The target was an adenine-specific methyltransferase, or possibly one domain of it: MTPLKRARTARKWTLADVAARLAQLGDSIDSGNLSRVERGVQRASTTLAEKLSRVFDGEITEIHILYPERFTGASEAA

The starting binder was a nanobody, numbered here sequentially along its chain: QVQLVESGGGLVQAEGSLRLSCLVSGDASNYLVIGWYRQAPGKQREFVARILFYGLIQYADSVRGRFTISKDNSKKTLYLQMGSLQPEDTAVYYCRLVDLNIYWGQGTQVTVSS

The two are predicted to dock like this:
């Protein structure tokens, strides 16, 4: 599970909830594109990554969002 | 599943020091972030310090240079060393852990007298 999905799941937010928060920061993205970014099958832009980090109060970083493949599960602790 | 128990709060004079502890029990082998928040009377709960799962440490501007967060994985304990304490640091301090859920401790009271 990617860091973005973990953070969203922990807050019990839907993808629509995240999209609405991004819209408040001036980034318009539909739930389909957000889903692909969250699953790591579409690369986030640096602008989107910065705004997603702000949506989650900095508890995930831009690196977590841009390079989710580096952070599957407990990989940080290893 | 995960329980967080804070300790180490108390009454301390201004410019004094305290060390808070947060014991993590349960299935917490894989968490995204662990940290400290605080809530003063009549205010919203605010971020104090946290450790992201890859080791990055972050502090609120109001405590940077005075507080130090650390953890001991063998003891499953998170620490907050608080120095140069001021009356405005008076609050209930909460431990917070995020994995697939958000967990909070019950809080420990810190009171800084002038």
């Amino acid at each position: 599970m990617t860091p973005l999905k973990r953070a969203r799941t922990a807050r019990k937010w839907t993808l629509a909830d995240v999209a609405a928060r991004l819209a408040q920061l001036g980034d318009s993205i539909d739930s389909g594109n957000l889903s692909r970014v969250e699953r790591g099958v579409q690369r986030a832009s640096t602008t989107l990554a910065e705004k997603l980090s702000r949506v989650f109060d900095g508890e995930i970083t831009e690196i977590h969002i841009l390079y989710p493949e580096r952070f599957t599960g407990a990989s940080e602790a290893a | 599943q995960v329980q967080l128990v804070e300790s180490g709060g108390g009454l301390v004079q201004a410019e004094g020091s305290l060390r808070l502890s947060c014991l993590v029990s349960g299935d917490a082998s894989n968490y995204l972030v662990i940290g400290w928040y605080r809530q003063a009377p009549g205010k919203q709960r605010e971020f104090v310090a946290r450790i992201l799962f890859y080791g990055l440490i972050q502090y609120a501007d109001s405590v940077r240079g005075r507080f130090t967060i650390s953890k001991d994985n063998s003891k499953k304990t998170l620490y907050l060393q608080m120095g140069s304490l001021q009356p405005e640091d008076t609050a209930v301090y909460y431990c917070r852990l995020v994995d697939l859920n958000i967990y909070w401790g019950q809080g420990t009271q810190v009171t800084v007298s002038s």

All structures and changes in binding were computed, and none was measured.

The first round made the binder substitutions Phe53→Tyr + Ile102→Lys, in CDR2 and CDR3. The starting design had no reliable pose, so neither old residue had assignable contacts. The variant was predicted to bind worse and was dropped. It too lacked a dependable pose, leaving the decline unexplained.

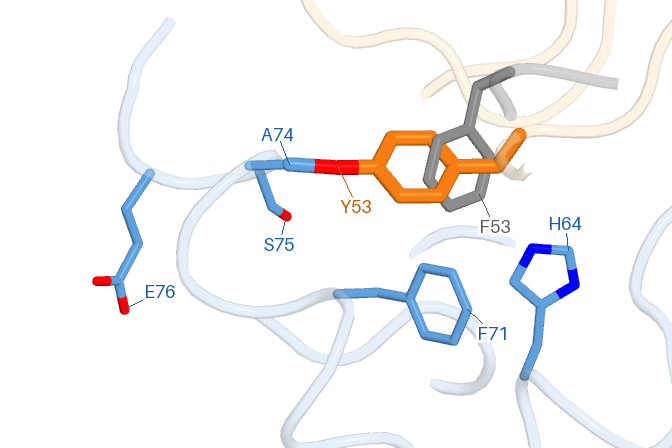
Phe53→Tyr is shown with target His64, Phe71 and Glu76, with the old side chain gray, the new one orange and target residues blue. Each close-up shows one of several predicted models, with close polar atoms joined by dashes; only those that persist from model to model count as bonds in the text.

Val98→Trp + Leu100→Gln changed two CDR3 residues whose partners were likewise unknown. The pair pushed predicted binding downward. Again no trustworthy pose emerged to suggest why, and the starting design remained the parent sequence.

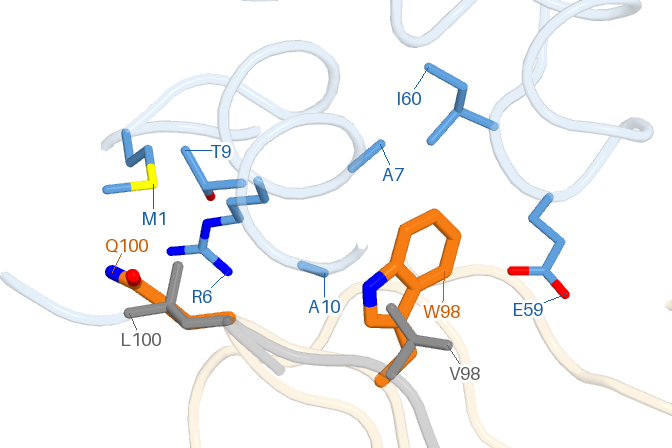
Val98→Trp + Leu100→Gln is shown with target Arg6, Ala10, Glu59 and Ile60.

Asn101→Gly removed a CDR3 side chain that also had no assignable contacts. The binder was expected to bind about as before. Its placement stayed uncertain, and the substitution was not kept.

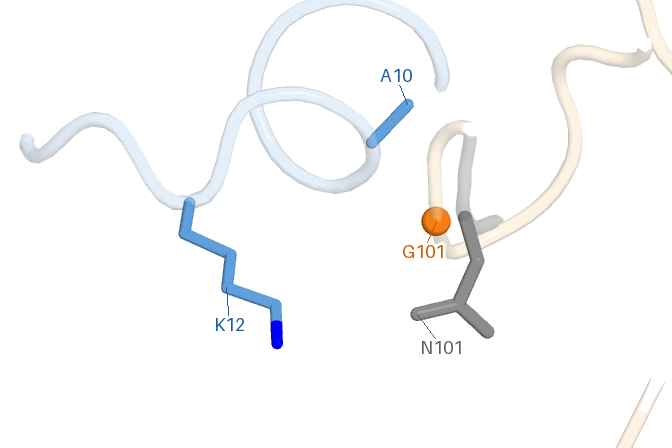
Asn101→Gly is shown with target Ala10 and Lys12.

Tyr54→Gly + Leu100→Asp removed a ring from CDR2 and added an acid to CDR3, still without a pose to define the old contacts. With both present, predicted binding appeared greatly enhanced, and this became the parent sequence. A credible pose emerged, in which Gly54 had no consistent partner and Asp100 grazed target Thr9, Ala10 and Lys12. Less bulk at 54 or an acid near a lysine might have helped, but the two effects could not be separated.

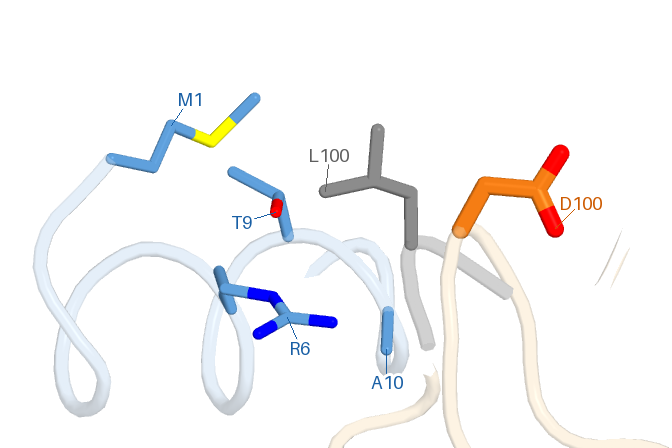
Leu100→Asp is shown with target Arg6, Thr9 and Ala10.

Phe53→Leu replaced a CDR2 ring that rested against target Phe71, at a position whose backbone hydrogen-bonded to target His64. This variant bound better in the prediction and was carried forward. Leu53 kept the hydrogen bond and nestled against target Pro3, His64 and Phe71. A branched side chain probably fitted among these helical residues better than a flat ring.

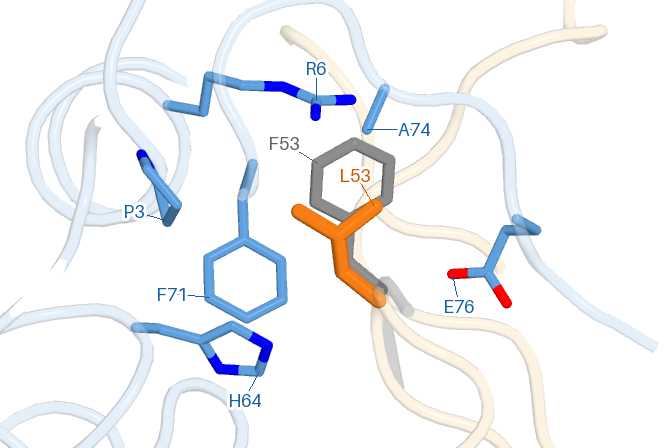
Phe53→Leu is shown with target Pro3, His64 and Phe71.

Arg50→Gln altered a CDR2 residue that lay against target Glu59, formed a salt bridge with it and hydrogen-bonded to the backbone of target Asp57. The substitution appeared to compromise predicted binding severely and was discarded. Gln50 only brushed Glu59, while binder Tyr37 lost its hydrogen bond to that glutamate and binder Leu53 lost contact with target Pro3. Glutamine evidently lacked the reach and charge to hold this acidic loop.

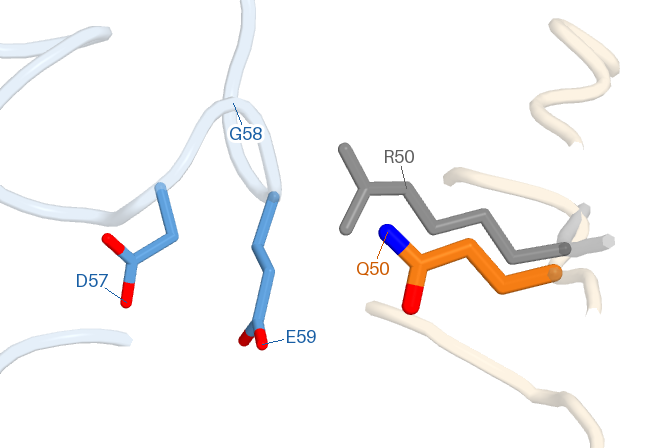
Arg50→Gln is shown with target Asp57, Gly58 and Glu59.

Leu52→Glu put an acid where a CDR2 leucine had leaned on target Glu59. The variant was predicted to bind far worse and was not kept. No reliable pose remained. Losing a nonpolar contact while bringing two negative charges together was a plausible cause.

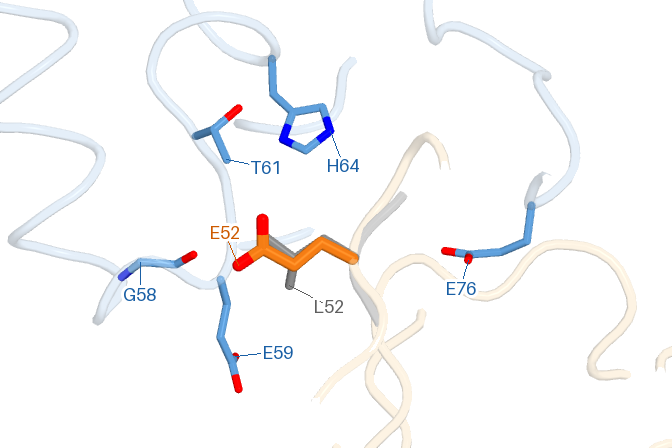
Leu52→Glu, laid onto the earlier design's pose, is shown with target Gly58, Glu59 and His64.

Tyr31→Phe + Asn101→Gly changed a CDR1 tyrosine that touched target Glu76 and a CDR3 asparagine that hydrogen-bonded to target Lys12. Together they moved predicted binding upward, and both entered the parent sequence. Phe31 only skimmed target Arg6, and Gly101 target Ala10, so the contacts did not explain the gain. Asn101→Gly had been neutral alone, but in a binder without a settled pose, so neither substitution could take the credit.

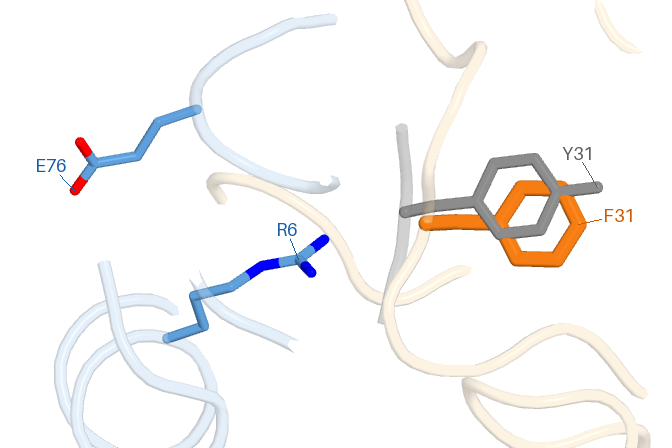
Tyr31→Phe is shown with target Arg6 and Glu76.

Ser29→Tyr + Val33→Asn changed two CDR1 residues: the serine had no lasting partner, and the valine sat against target Glu59. The binder was now expected to bind less readily, and the pair was dropped. Tyr29 just reached target Ser75 and Glu76, and Asn33 hardly met Glu59. Binder Leu52 gained contact with target His64 and binder Gln58 hydrogen-bonded to the backbone of target Gly58, but binder Leu53 lost target Pro3. Looser packing may have outweighed the gains, though either substitution could have been responsible.

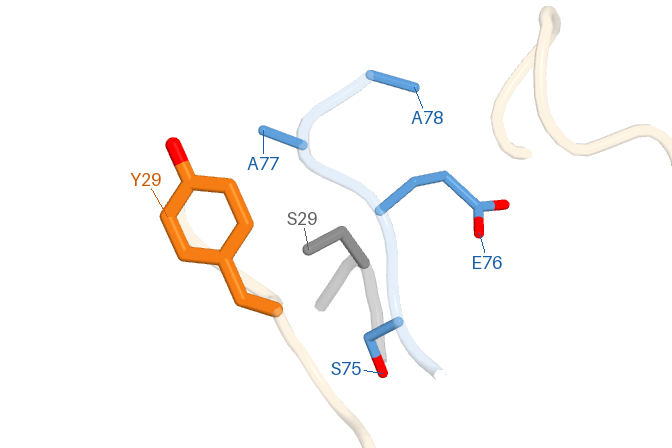
Ser29→Tyr is shown with target Ser75, Glu76 and Ala77.

Arg96→Asn removed a CDR3 charge that formed a salt bridge with target Glu59 but also lay near the like charge of target Arg11. With asparagine there, predicted binding appeared sharply diminished, and the parent sequence stood. The pose became uncertain, suggesting that the salt bridge was worth more than any relief from repulsion.

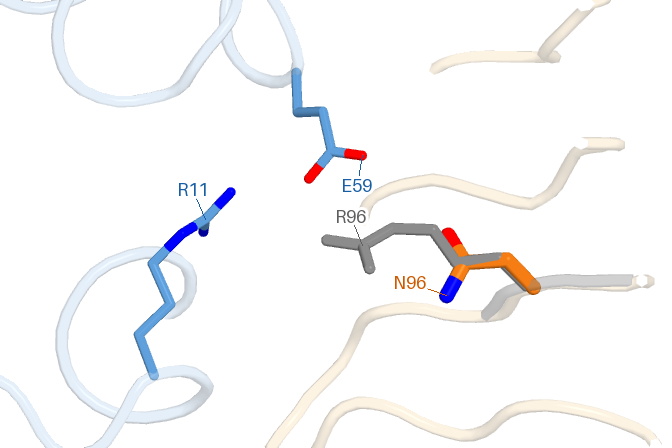
Arg96→Asn, laid onto the earlier design's pose, is shown with target Arg11 and Glu59.

Asp100→Trp enlarged a CDR3 residue that made only glancing contact with target Ala10. This variant bound worse in the prediction and was set aside. Trp100 lay against target Met1, Arg6 and Thr9, so added contact did not account for the result. A small acid may simply have suited this basic stretch of the target better.

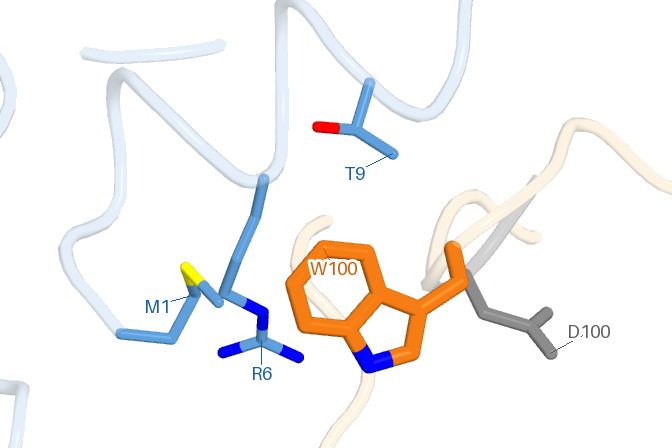
Asp100→Trp is shown with target Met1, Arg6 and Thr9.

Phe31→Asp + Leu32→Gly changed neighbors in CDR1. The phenylalanine had only brushed target Arg6, whereas the leucine was seated among target Pro3, Arg6, Ala7 and Ile60. The pair appeared to weaken predicted binding greatly and was discarded. Asp31 hydrogen-bonded through its backbone to Arg6, touched target Ala74 and Ser75, and hydrogen-bonded to the latter's backbone. Gly32 scarcely reached Arg6. Binder Leu52 gained target His64, but binder Asn30 lost its backbone hydrogen bond to Arg6, and binder Val33 left target Glu59. Emptying the leucine's seat probably contributed, although the acid was not tested alone.

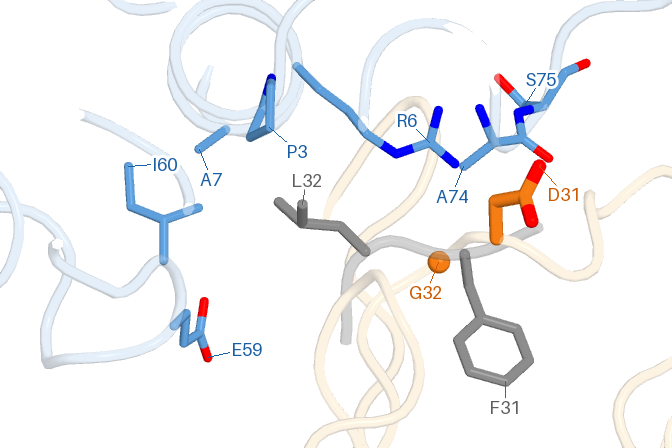
Phe31→Asp + Leu32→Gly is shown with target Pro3, Arg6, Ala7, Ile60 and Ser75.

Gly54→Ile added a branched side chain where CDR2 lightly touched target Phe71. The variant was predicted to bind far worse and was dropped, even though Ile54 rested on target Phe71 and Ala77. The loop may have needed glycine's small size or backbone freedom, which would also fit the earlier gain when Tyr54 was replaced as part of a pair.

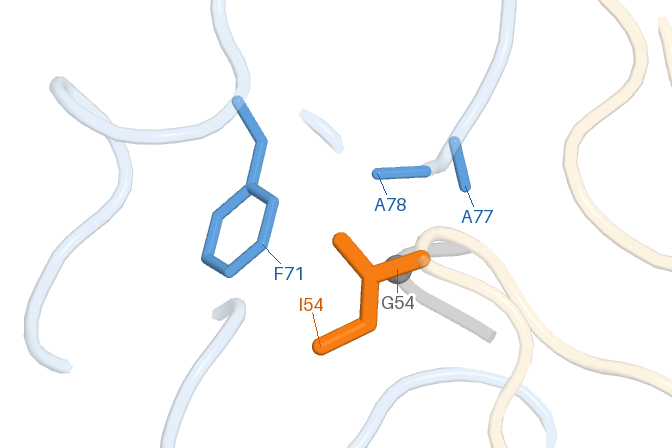
Gly54→Ile is shown with target Phe71, Ala77 and Ala78.

Leu32→Ser changed, this time alone, the leucine seated among target Pro3, Arg6, Ala7 and Ile60. It pushed predicted binding downward and was not kept. Ser32 found no stable partner. Binder Asn30 and Asp99 lost their hydrogen bond and salt bridge, respectively, to Arg6, and binder Val33 lost target Glu59. The leucine's nonpolar bulk seemed to anchor the surrounding contacts as well as its own.

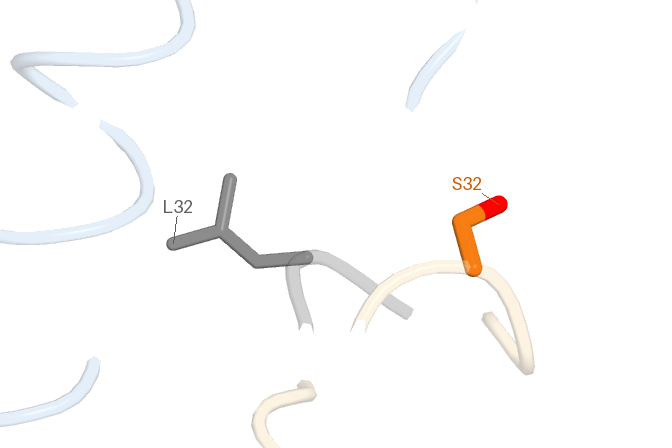
Leu32→Ser is shown with the old binder laid onto the new pose and no target residue close enough to be drawn.

Arg50→His + Leu53→Ala shortened two CDR2 residues. In this parent sequence, the arginine lay against target Glu59 and hydrogen-bonded to the backbones of target Asp57 and Gly58. The leucine contacted target Pro3, His64 and Phe71, with a backbone hydrogen bond to His64. The binder was now expected to bind far less readily, and the pair was dropped. No dependable pose survived. Both shorter side chains plausibly fell short of their partners, but their shares of the loss were unknown.

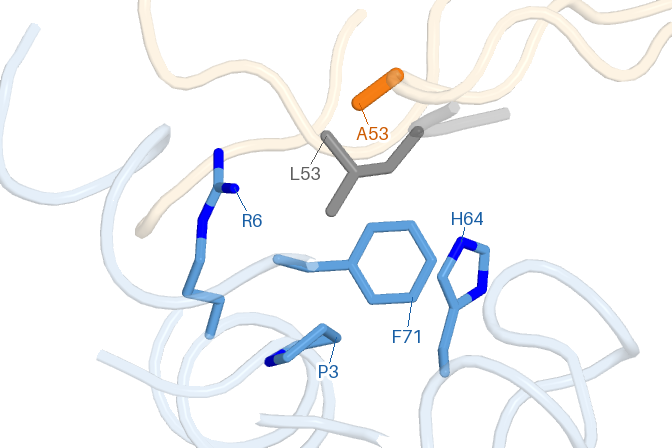
Leu53→Ala, laid onto the earlier design's pose, is shown with target Pro3, His64 and Phe71.

Leu52→Asn placed a neutral polar group where the leucine leaned on target Glu59. With it, predicted binding appeared diminished, and the parent sequence was unchanged. Asn52 hydrogen-bonded to the backbone of target Gly58 and touched target His64, but no longer rested on Glu59. Taken with the larger loss from glutamate, this suggested that the position preferred a nonpolar side chain and tolerated an acid especially poorly.

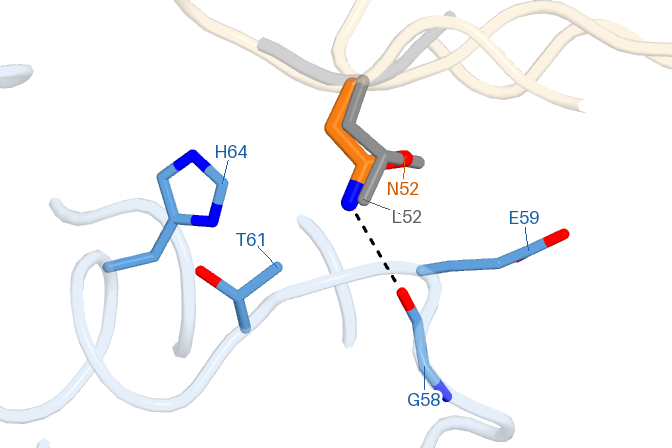
Leu52→Asn is shown with target Gly58, Glu59 and His64.

Asp99→Leu replaced a CDR3 acid that formed a salt bridge with target Arg6. This variant bound better in the prediction and became the parent sequence. Leu99 only grazed target Arg6 and Ala10, while binder Leu52 gained contact with target His64. The contacts gave no clear explanation, although an exposed salt bridge can barely repay the cost of stripping water from its charges.

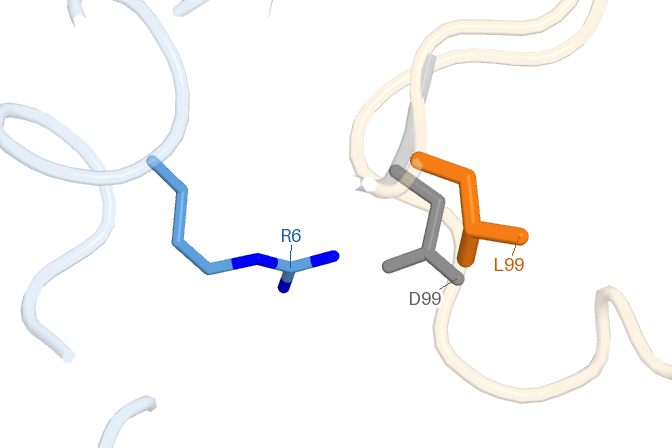
Asp99→Leu is shown with target Arg6.

That variant was the best overall, with a confidently modelled interface and far better predicted binding than the start. It carried Tyr31→Phe + Phe53→Leu + Tyr54→Gly + Asp99→Leu + Leu100→Asp + Asn101→Gly: QVQLVESGGGLVQAEGSLRLSCLVSGDASNFLVIGWYRQAPGKQREFVARILLGGLIQYADSVRGRFTISKDNSKKTLYLQMGSLQPEDTAVYYCRLVLDGIYWGQGTQVTVSS

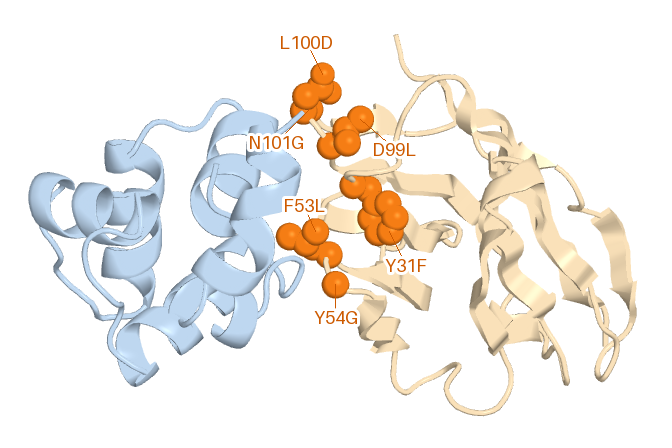
The whole final complex is shown with the target pale blue, the binder pale orange and the side chains that differ from the start as orange spheres.

The predictions favored a binder that surrounded target Glu59 and its loop. Binder Arg96 supplied a salt bridge, framework Tyr37 a hydrogen bond, and Val33 and Leu52 nonpolar packing, while Arg50 lay along the glutamate and hydrogen-bonded to the loop's backbone. Both arginine positions appeared to need a long, positive side chain.

On the neighboring helices, the predictions favored leucine at binder position 32, against target Pro3, Arg6, Ala7 and Ile60, and at 53, against target Pro3, His64 and Phe71. Backbone hydrogen bonds from binder Asn30 to target Arg6 and from binder Leu53 to target His64 completed the interface, along with binder Ile102 resting on target Arg11. At the binder's margins, glycine was preferred at 54, leucine at 99 and aspartate at 100. The changes to avoid were shortening either arginine, shrinking Leu32, making position 52 polar or especially acidic, and adding bulk at 54 or 100, where extra contact came with weaker predicted binding.